Designing a Minibinder Against a Rhodanese-Like Protein

An exposed β-strand poses a mixed chemical problem. Its backbone offers hydrogen bonds to any strand that lies alongside it, but its side chains, here a mixture of hydrophobic, acidic and basic groups, each need a compatible neighbor. The target is a rhodanese-like protein from Actinomycetes, which has such a strand near its C-terminus, and the binder is a 93-residue miniprotein. All structures here are models, and computation, not experiment, decides whether a substitution strengthens binding, weakens it or leaves it alone.

Target sequence: MVVLDQRLLESCRRYVDDMPPRFNYMTSPELAKALESHPDAYFVLDNRTPEAYAAGHIPGAVNMWFKDVLSDSNLALLPRDKTIVIVCWVGHTASQLVALLGLLGFTVAGLQYGMGESPVPDSPRAGWRDLGLPLEKKIG

Starting binder sequence: GLNIQFDSLEAMYAFIEDSALRELRDYDPSLRARLIAIEPGRQRNADGEIVDIVVFRFLAQRGIHSKITAVVDFDEYRVFALTLLINYPPPRQ

Predicted complex (target, then binder):
């Protein structure tokens, strides 16, 4: 018999019950429009490795590697009054962080299809780079 | 970051331009970007300090823009940082 932490279980049930119709996702065109129209309403969190971030990222994105996001110092940097948009390569690790940060009370969304350029041949090609959206790169 | 000193303004500017063109070529080898503007200026950095910058703007096919912003010292011809924005949308007409 599995003994479940009842406080955590209640939080998970509440998270599922409060799930919005779009399951906490944004498309790349939606995010691009949102950043243009309301740049102060969003915090773009790139959860890829520092090397992937350095090779090109969404303008203004902050890098916090997936394994480091829940450190005390990184959690202190996350805004409570903005929508945190979490970005990875194709959406997989971002979806896990959306759930974790959502349980912690942050307003979060995942970028559908992430940065894109998936090596999988049948991938929808709807990620940020697939659509030719702006990239920022720090050289050096 | 960078900390590269050049013998002249011309050499510093060549480095900035070549750096941008190399990265644009790596991003898409079919792009034919050309330099269309050099704009010296100032910008507030992450520490709150005002620093000297220069912006090089590039135009490629289909009206697509890119720009590289260099944080510099104009007296010493030194580059401290380069930030490239690829596929920057043009201003609305």
């Amino acid at each position: 018999m599995v003994v479940l932490d009842q406080r955590l279980l209640e939080s998970c049930r509440r998270y599922v019950d409060d799930m919005p119709p779009r399951f906490n996702y944004m498309t790349s065109p939606e995010l691009a429009k949102a950043l243009e129209s309301h740049p102060d309403a969003y915090f773009v969190l790139d959860n890829r490795t520092p090397e992937a971030y350095a090779a090109g990222h969404i303008p203004g994105a902050v890098n916090m590697w997936f394994k480091d996001v829940l450190s005390d110092s990184n959690l202190a940097l996350l805004p409570r009054d903005k929508t945190i948009v979490i970005v990875c390569w194709v959406g997989h690790t971002a979806s896990q962080l959306v759930a974790l940060l959502g349980l912690l009370g942050f307003t979060v969304a995942g970028l559908q299809y992430g940065m894109g350029e998936s090596p999988v041949p049948d991938s929808p090609r709807a990620g940020w780079r697939d659509l030719g959206l702006p990239l920022e790169k720090k050289i050096g | 970051g960078l900390n590269i000193q050049f013998d002249s303004l011309e050499a510093m500017y060549a480095f900035i331009e070549d750096s941008a063109l190399r990265e644009l070529r790596d991003y898409d080898p079919s792009l034919r970007a050309r330099l269309i503007a050099i704009e010296p200026g100032r910008q507030r950095n992450a520490d709150g300090e005002i620093v000297d910058i220069v912006v090089f703007r590039f135009l490629a096919q289909r009206g697509i823009h890119s720009k590289i912003t260099a944080v510099v010292d104009f007296d010493e011809y030194r580059v401290f940082a380069l930030t490239l924005l690829i596929n920057y949308p043009p201003p609305r007409q």

In the starting model, the binder's fifth strand pairs with the target strand that runs from Leu135 to Ile139. Binder residues Leu82, Leu84 and Ile86 make the backbone hydrogen bonds, while Glu23 and Tyr27 reach the same stretch from the binder's first helix. Each mutant is built on, and compared with, the best design so far, called the template. Substitutions are always in the binder.

The first mutant changes Leu82 to Trp and Ile86 to Met. Leu82 packs against target Ile139 and hydrogen-bonds to its backbone, and Ile86 makes a backbone hydrogen bond with target Leu135. Predicted affinity falls. Both bonds survive, and the new side chains add packing on target Lys137 and Leu135. A few contacts appear elsewhere too, but binder Glu23 leaves Ile139 and binder Asn87 loses its hydrogen bond to the backbone of target Gly132. The added bulk may be unsettling its neighbors.

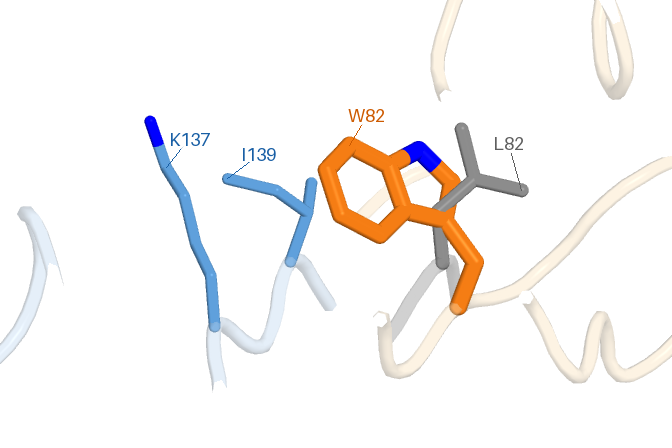
Leu82 to Trp beside target Lys137 and Ile139, with the old side chain in gray, the new one in orange and target residues in blue. Throughout, dashed lines are the polar contacts of just the one model drawn; the text follows the consensus of the predictions, so the two can differ.

The next mutant pairs Leu2 to Asn with Glu23 to Asp. Leu2 rests on target Gly140, while Glu23 packs on target Lys137 and Ile139 and forms a salt bridge with the lysine. This mutant ranks worse. Asp23 keeps the glutamate's contacts, whereas Asn2 only grazes Ile139 and Gly140. Either the weaker packing at position 2 or the shorter reach of the acid could be responsible.

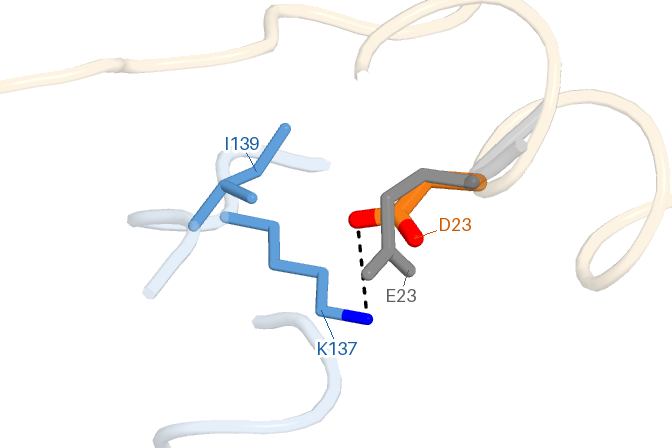
Glu23 to Asp, with target Lys137 and Ile139.

Tyr27 to Phe and Leu82 to Ile alter the residues that pack on target Leu135 and Ile139, respectively. Together they are predicted to diminish binding sharply. Both new side chains keep those partners, and only the bond from binder Asn87 to target Gly132 disappears. The contacts hardly explain so large a loss, but they show that chemically conservative substitutions need not be harmless.

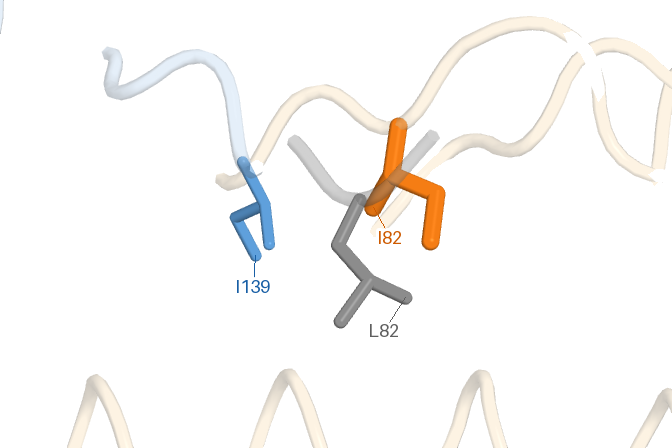
Leu82 to Ile, with target Ile139.

Ile86 to Arg is a single substitution at a residue that pairs with target Leu135 through its backbone. Predicted affinity falls steeply. The backbone bond persists, but the arginine places a positive charge close to target Lys137. Repulsion between the two is a likely contributor.

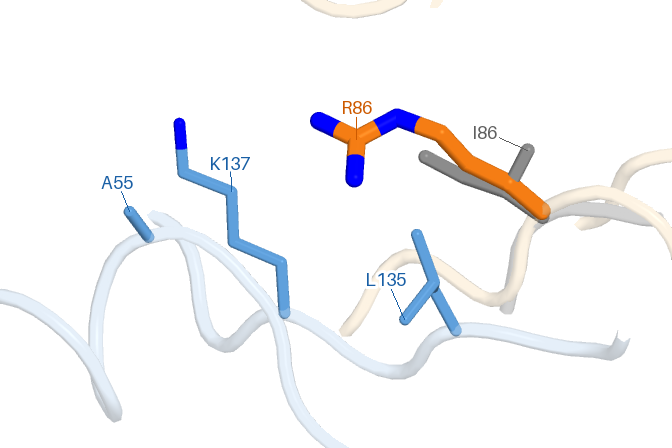
Ile86 to Arg, with target Ala55, Leu135 and Lys137.

Glu23 to Tyr and Leu84 to Lys both involve partners of target Lys137: the glutamate forms the salt bridge, and the leucine hydrogen-bonds to its backbone. The mutant ranks far worse, and the model no longer places it reliably on the target. There are thus no new contacts to interpret, although removing an acid and adding a base beside a lysine would plausibly be unfavorable.

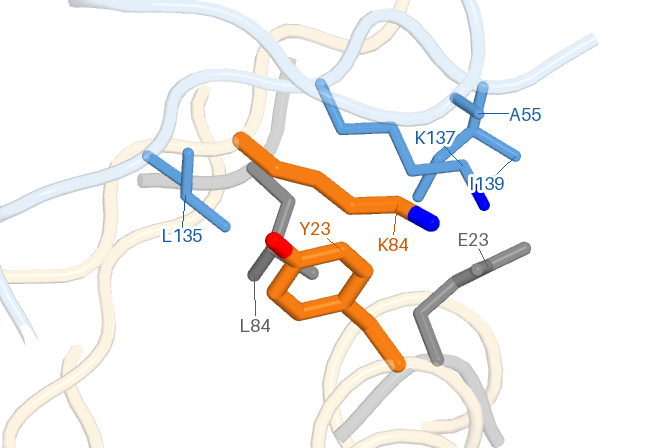
Glu23 to Tyr and Leu84 to Lys, laid onto the template's pose, with target Ala55, Leu135, Lys137 and Ile139.

Another mutant combines Leu82 to Ser with Leu85 to Asn. Leu82 covers target Ile139, and Leu85 packs on target Pro59 and Glu136. The result is a large drop in predicted affinity, with no dependable binding arrangement. Two smaller, polar side chains probably cannot replace the nonpolar surface that the leucines supply.

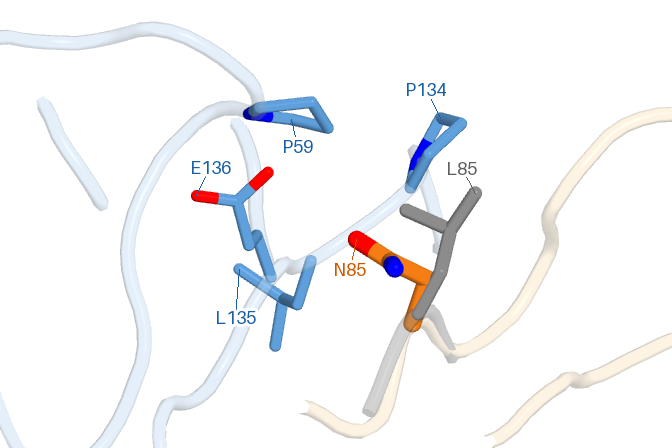
Leu85 to Asn, laid onto the template's pose, with target Pro59, Pro134, Leu135 and Glu136.

Glu23 to Ile is tested with Ile86 to Met, changing the salt-bridge partner of target Lys137 and the backbone partner of target Leu135. The pair is predicted to diminish binding. Ile23 still packs on Lys137 and Ile139 but cannot form an ion pair. Met86 adds packing on Leu135, while binder Asn87 again loses its bond to target Gly132. The extra packing apparently does not repay the lost polar interactions.

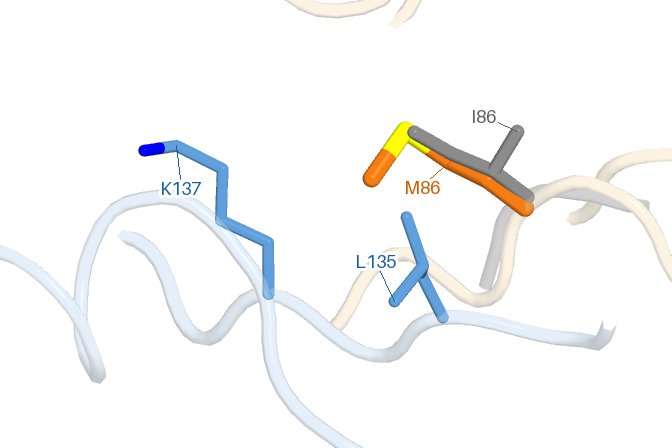
Ile86 to Met, with target Leu135 and Lys137.

The same two residues, lying against target Lys137 and Leu135, are next changed by Glu23 to Arg and Ile86 to Leu. This mutant ranks far worse, and its position on the target is uncertain. Charge reversal next to Lys137 is the obvious suspect, though the leucine may share the blame.

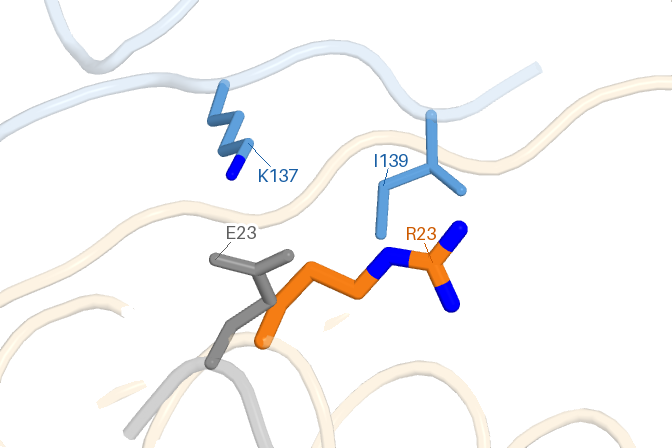
Glu23 to Arg, with target Lys137 and Ile139.

Leu2 to Phe and Leu82 to His put rings in place of the leucines that touch target Gly140 and Ile139. Predicted affinity drops greatly, and no trustworthy complex emerges. A polar imidazole may be a poor partner for Ile139, but its effect cannot be separated from that of the phenylalanine.

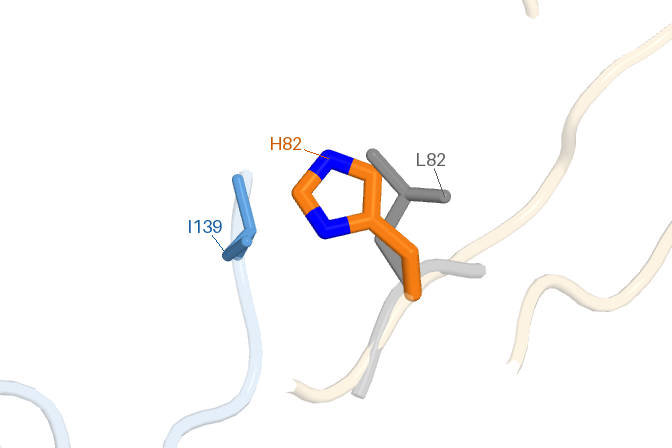
Leu82 to His, laid onto the template's pose, with target Ile139.

Ala81 to Asp changes a strand residue that has no consistent contact with the target. Predicted affinity is essentially unchanged, so the template is retained. Asp81 does form a salt bridge with target Lys138. An exposed ion pair often gains little, because both charges must give up some of their water, and that may be the case here.

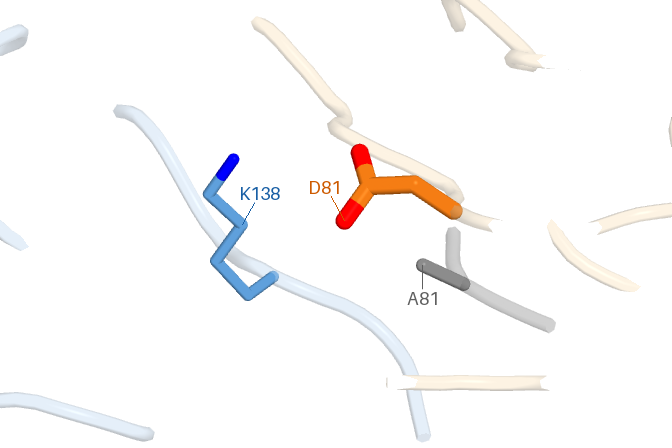
Ala81 to Asp, with target Lys138.

Ser19 to Met accompanies Thr83 to Glu in the following mutant. Ser19 only brushes target Ile139, and Thr83 packs on target Glu136. The mutant ranks far below the template and cannot be positioned with confidence. Glu83 would put one carboxylate beside another, which offers a possible, though unisolated, cause.

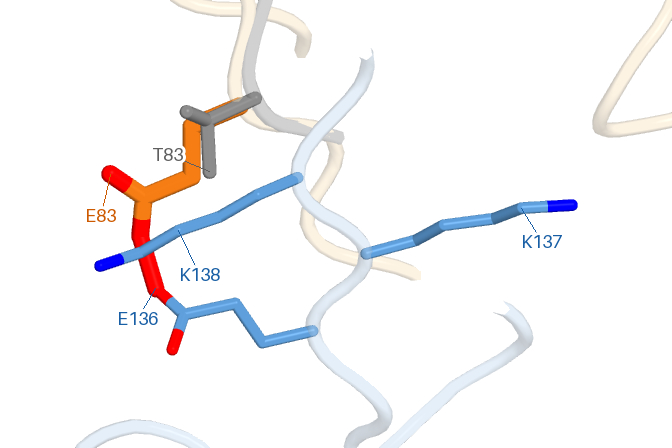
Thr83 to Glu, with target Glu136, Lys137 and Lys138.

Tyr27 to Gln replaces the aromatic ring that lies on target Leu135. Predicted affinity falls. Gln27 hydrogen-bonds to target Arg129 and to the backbone of target Ala55, but the packing on Leu135 is gone, as is the bond from binder Asn87 to target Gly132. The new hydrogen bonds seem to be worth less than what they displace.

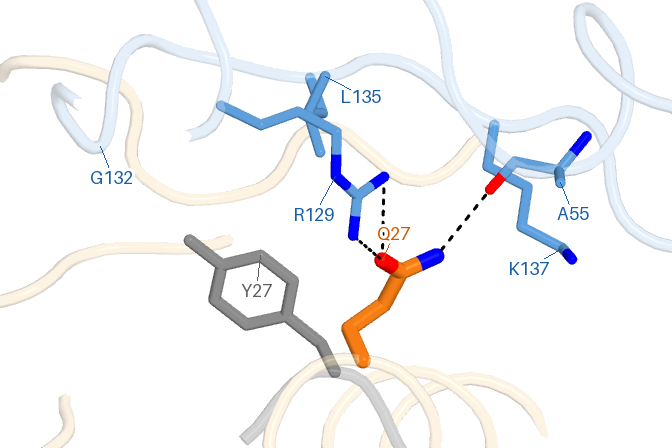
Tyr27 to Gln, with target Ala55, Arg129, Gly132, Leu135 and Lys137.

Leu2 to Trp and Leu84 to Arg change the residue resting on target Gly140 and the backbone partner of target Lys137. They are predicted to diminish binding severely, leaving no well-defined complex. As with lysine at position 84, a positive charge near Lys137 may be at fault, although both mutants carry a second substitution.

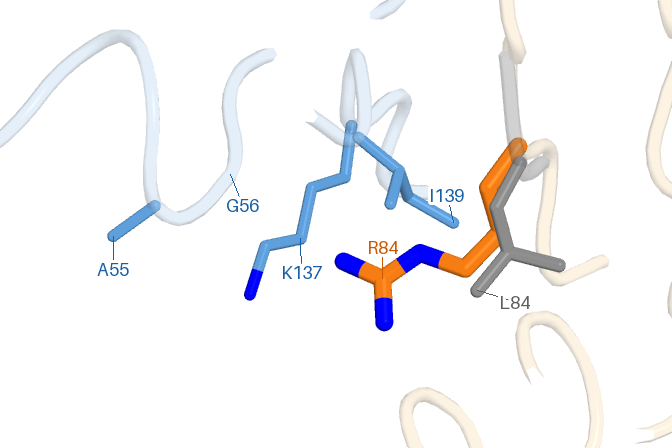
Leu84 to Arg, laid onto the template's pose, with target Ala55, Gly56, Lys137 and Ile139.

Ser19 to Gln is combined with Phe74 to Leu. The serine lightly touches target Ile139, and the phenylalanine sits in a loop with no regular target contact. This mutant ranks better and becomes the template. Gln19 still only grazes Ile139, and Leu74 gains no partner, so the contacts leave the improvement unexplained. An effect on the binder's own fold is possible.

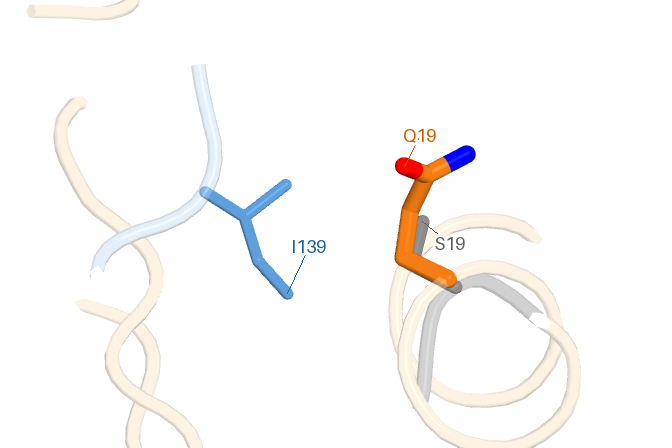
Ser19 to Gln, with target Ile139.

On this template, Ala60 to Asn is introduced with Ala81 to Asp. Neither alanine makes a lasting contact with the target. Predicted affinity rises, and both substitutions are carried forward. Asp81 again forms a salt bridge with target Lys138, while Asn60, in the binder's third strand, has no steady partner on the target. Since Asp81 alone was neutral on the earlier template, the gain could reflect Asn60, the combination or the changed background.

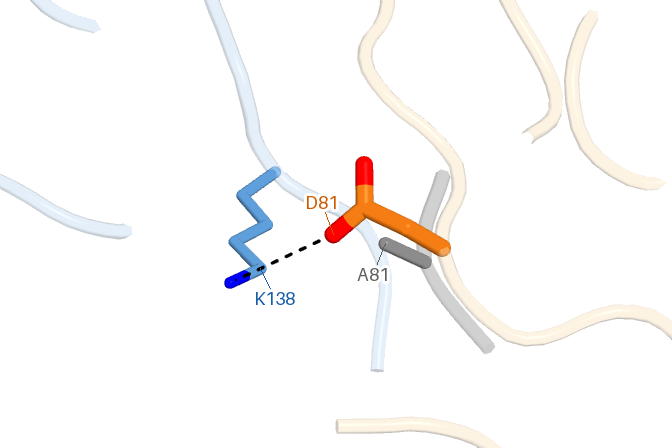
Ala81 to Asp in the double mutant, with target Lys138.

Glu23 to Asp and Leu82 to Val shorten the two side chains that pack on target Ile139, the first of which also pairs with target Lys137. Predicted affinity falls a long way. Val82 keeps its contacts and Asp23 keeps the salt bridge, but Asp23 no longer reaches Ile139, and binder Asp81 loses target Lys138. Binder Gln19 and Tyr27 gain packing on target Ile139 and Arg129, respectively. The shorter side chains may shift the fit along the strand.

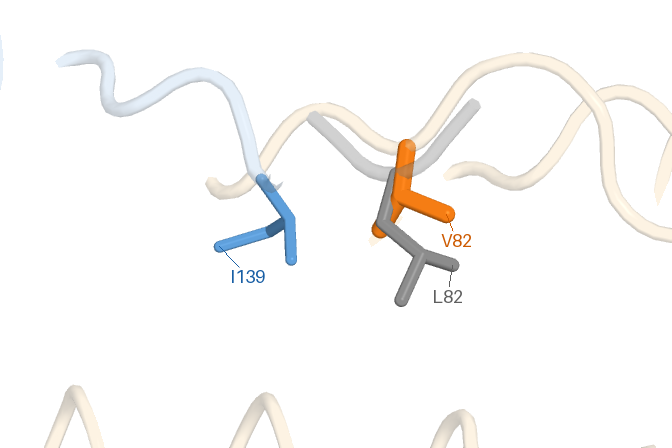
Leu82 to Val, with target Ile139.

Pro90 to Phe changes a residue in the binder's C-terminal loop that has no stable contact with the target. The substitution is predicted to boost binding and joins the template. Phe90 settles among target Ala32, Leu35, Glu36, Pro59, Trp128 and Pro134, a largely nonpolar pocket. Its neighbors engage as well, with binder Pro91 packing on target Leu133 and Pro134, and binder Gln93 on target Lys33. Burial of the ring probably anchors the loop and extends the interface beyond the strand.

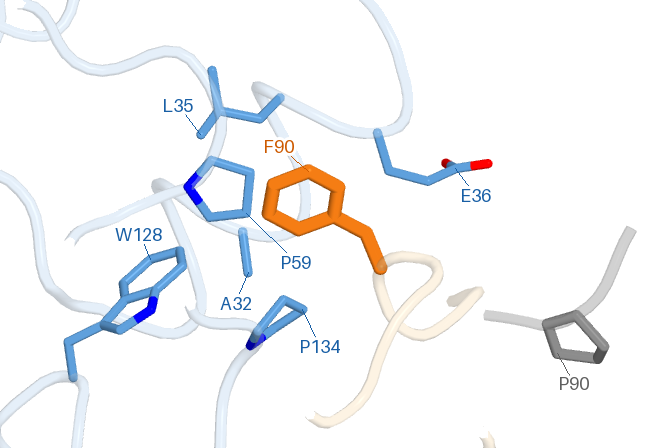
Pro90 to Phe, with the old binder laid onto the new pose, among target Ala32, Leu35, Glu36, Pro59, Trp128 and Pro134.

Thr83 to Tyr and Ile86 to Met alter the residue packing on target Glu136 and the backbone partner of target Leu135. The mutant ranks far worse. Tyr83 packs on target Lys138 instead of Glu136, and Met86 adds its usual contact with Leu135. Meanwhile binder Leu85 leaves Glu136, Pro91 leaves target Pro134 and Gln93 leaves target Lys33. Larger side chains on the strand may disturb the seating of the loop that follows it.

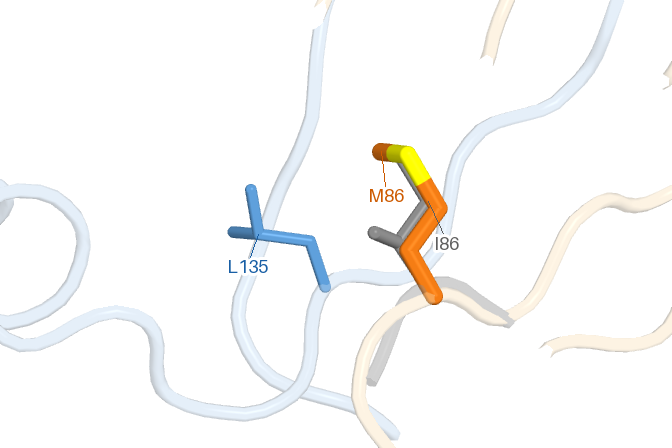
Ile86 to Met, with target Leu135.

The best design overall therefore carries Ser19 to Gln, Ala60 to Asn, Phe74 to Leu, Ala81 to Asp and Pro90 to Phe. It ranks far better than the starting binder, and its interface is modelled with confidence.

Final binder sequence: GLNIQFDSLEAMYAFIEDQALRELRDYDPSLRARLIAIEPGRQRNADGEIVDIVVFRFLNQRGIHSKITAVVDLDEYRVFDLTLLINYPFPRQ

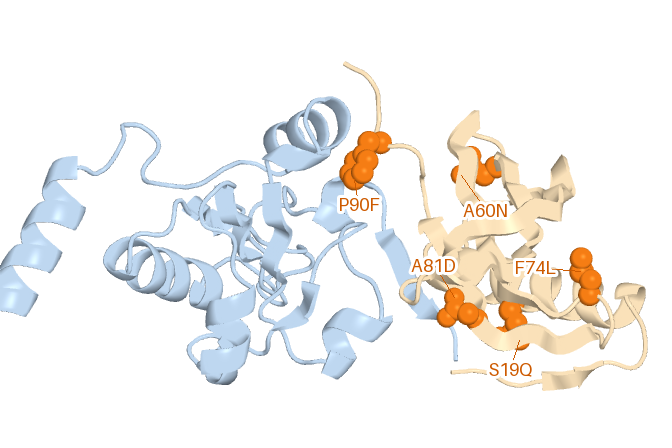
The final complex, with the target in pale blue, the binder in pale orange and the side chains that differ from the start as orange spheres.

The predictions favor a binder that pairs its backbone with target Ile139, Lys137 and Leu135 through positions 82, 84 and 86, and keeps Leu, Leu and Ile there. They favor glutamate at 23 for target Lys137, tyrosine at 27 for Leu135, threonine at 83 for Glu136, and leucines at 85 and 2 for Pro59 and Gly140. Many of these preferences rest on double mutants and are correspondingly tentative. An aspartate at 81 can pair with target Lys138, although it brings no predicted gain alone. The clearest addition is an aromatic ring at 90, in the pocket lined by target Leu35, Pro59, Trp128 and Pro134. The predictions argue against positive charge near target Lys137, against trading nonpolar packing for polar groups, and against resizing the established contact residues of the strand, even when doing so creates new contacts.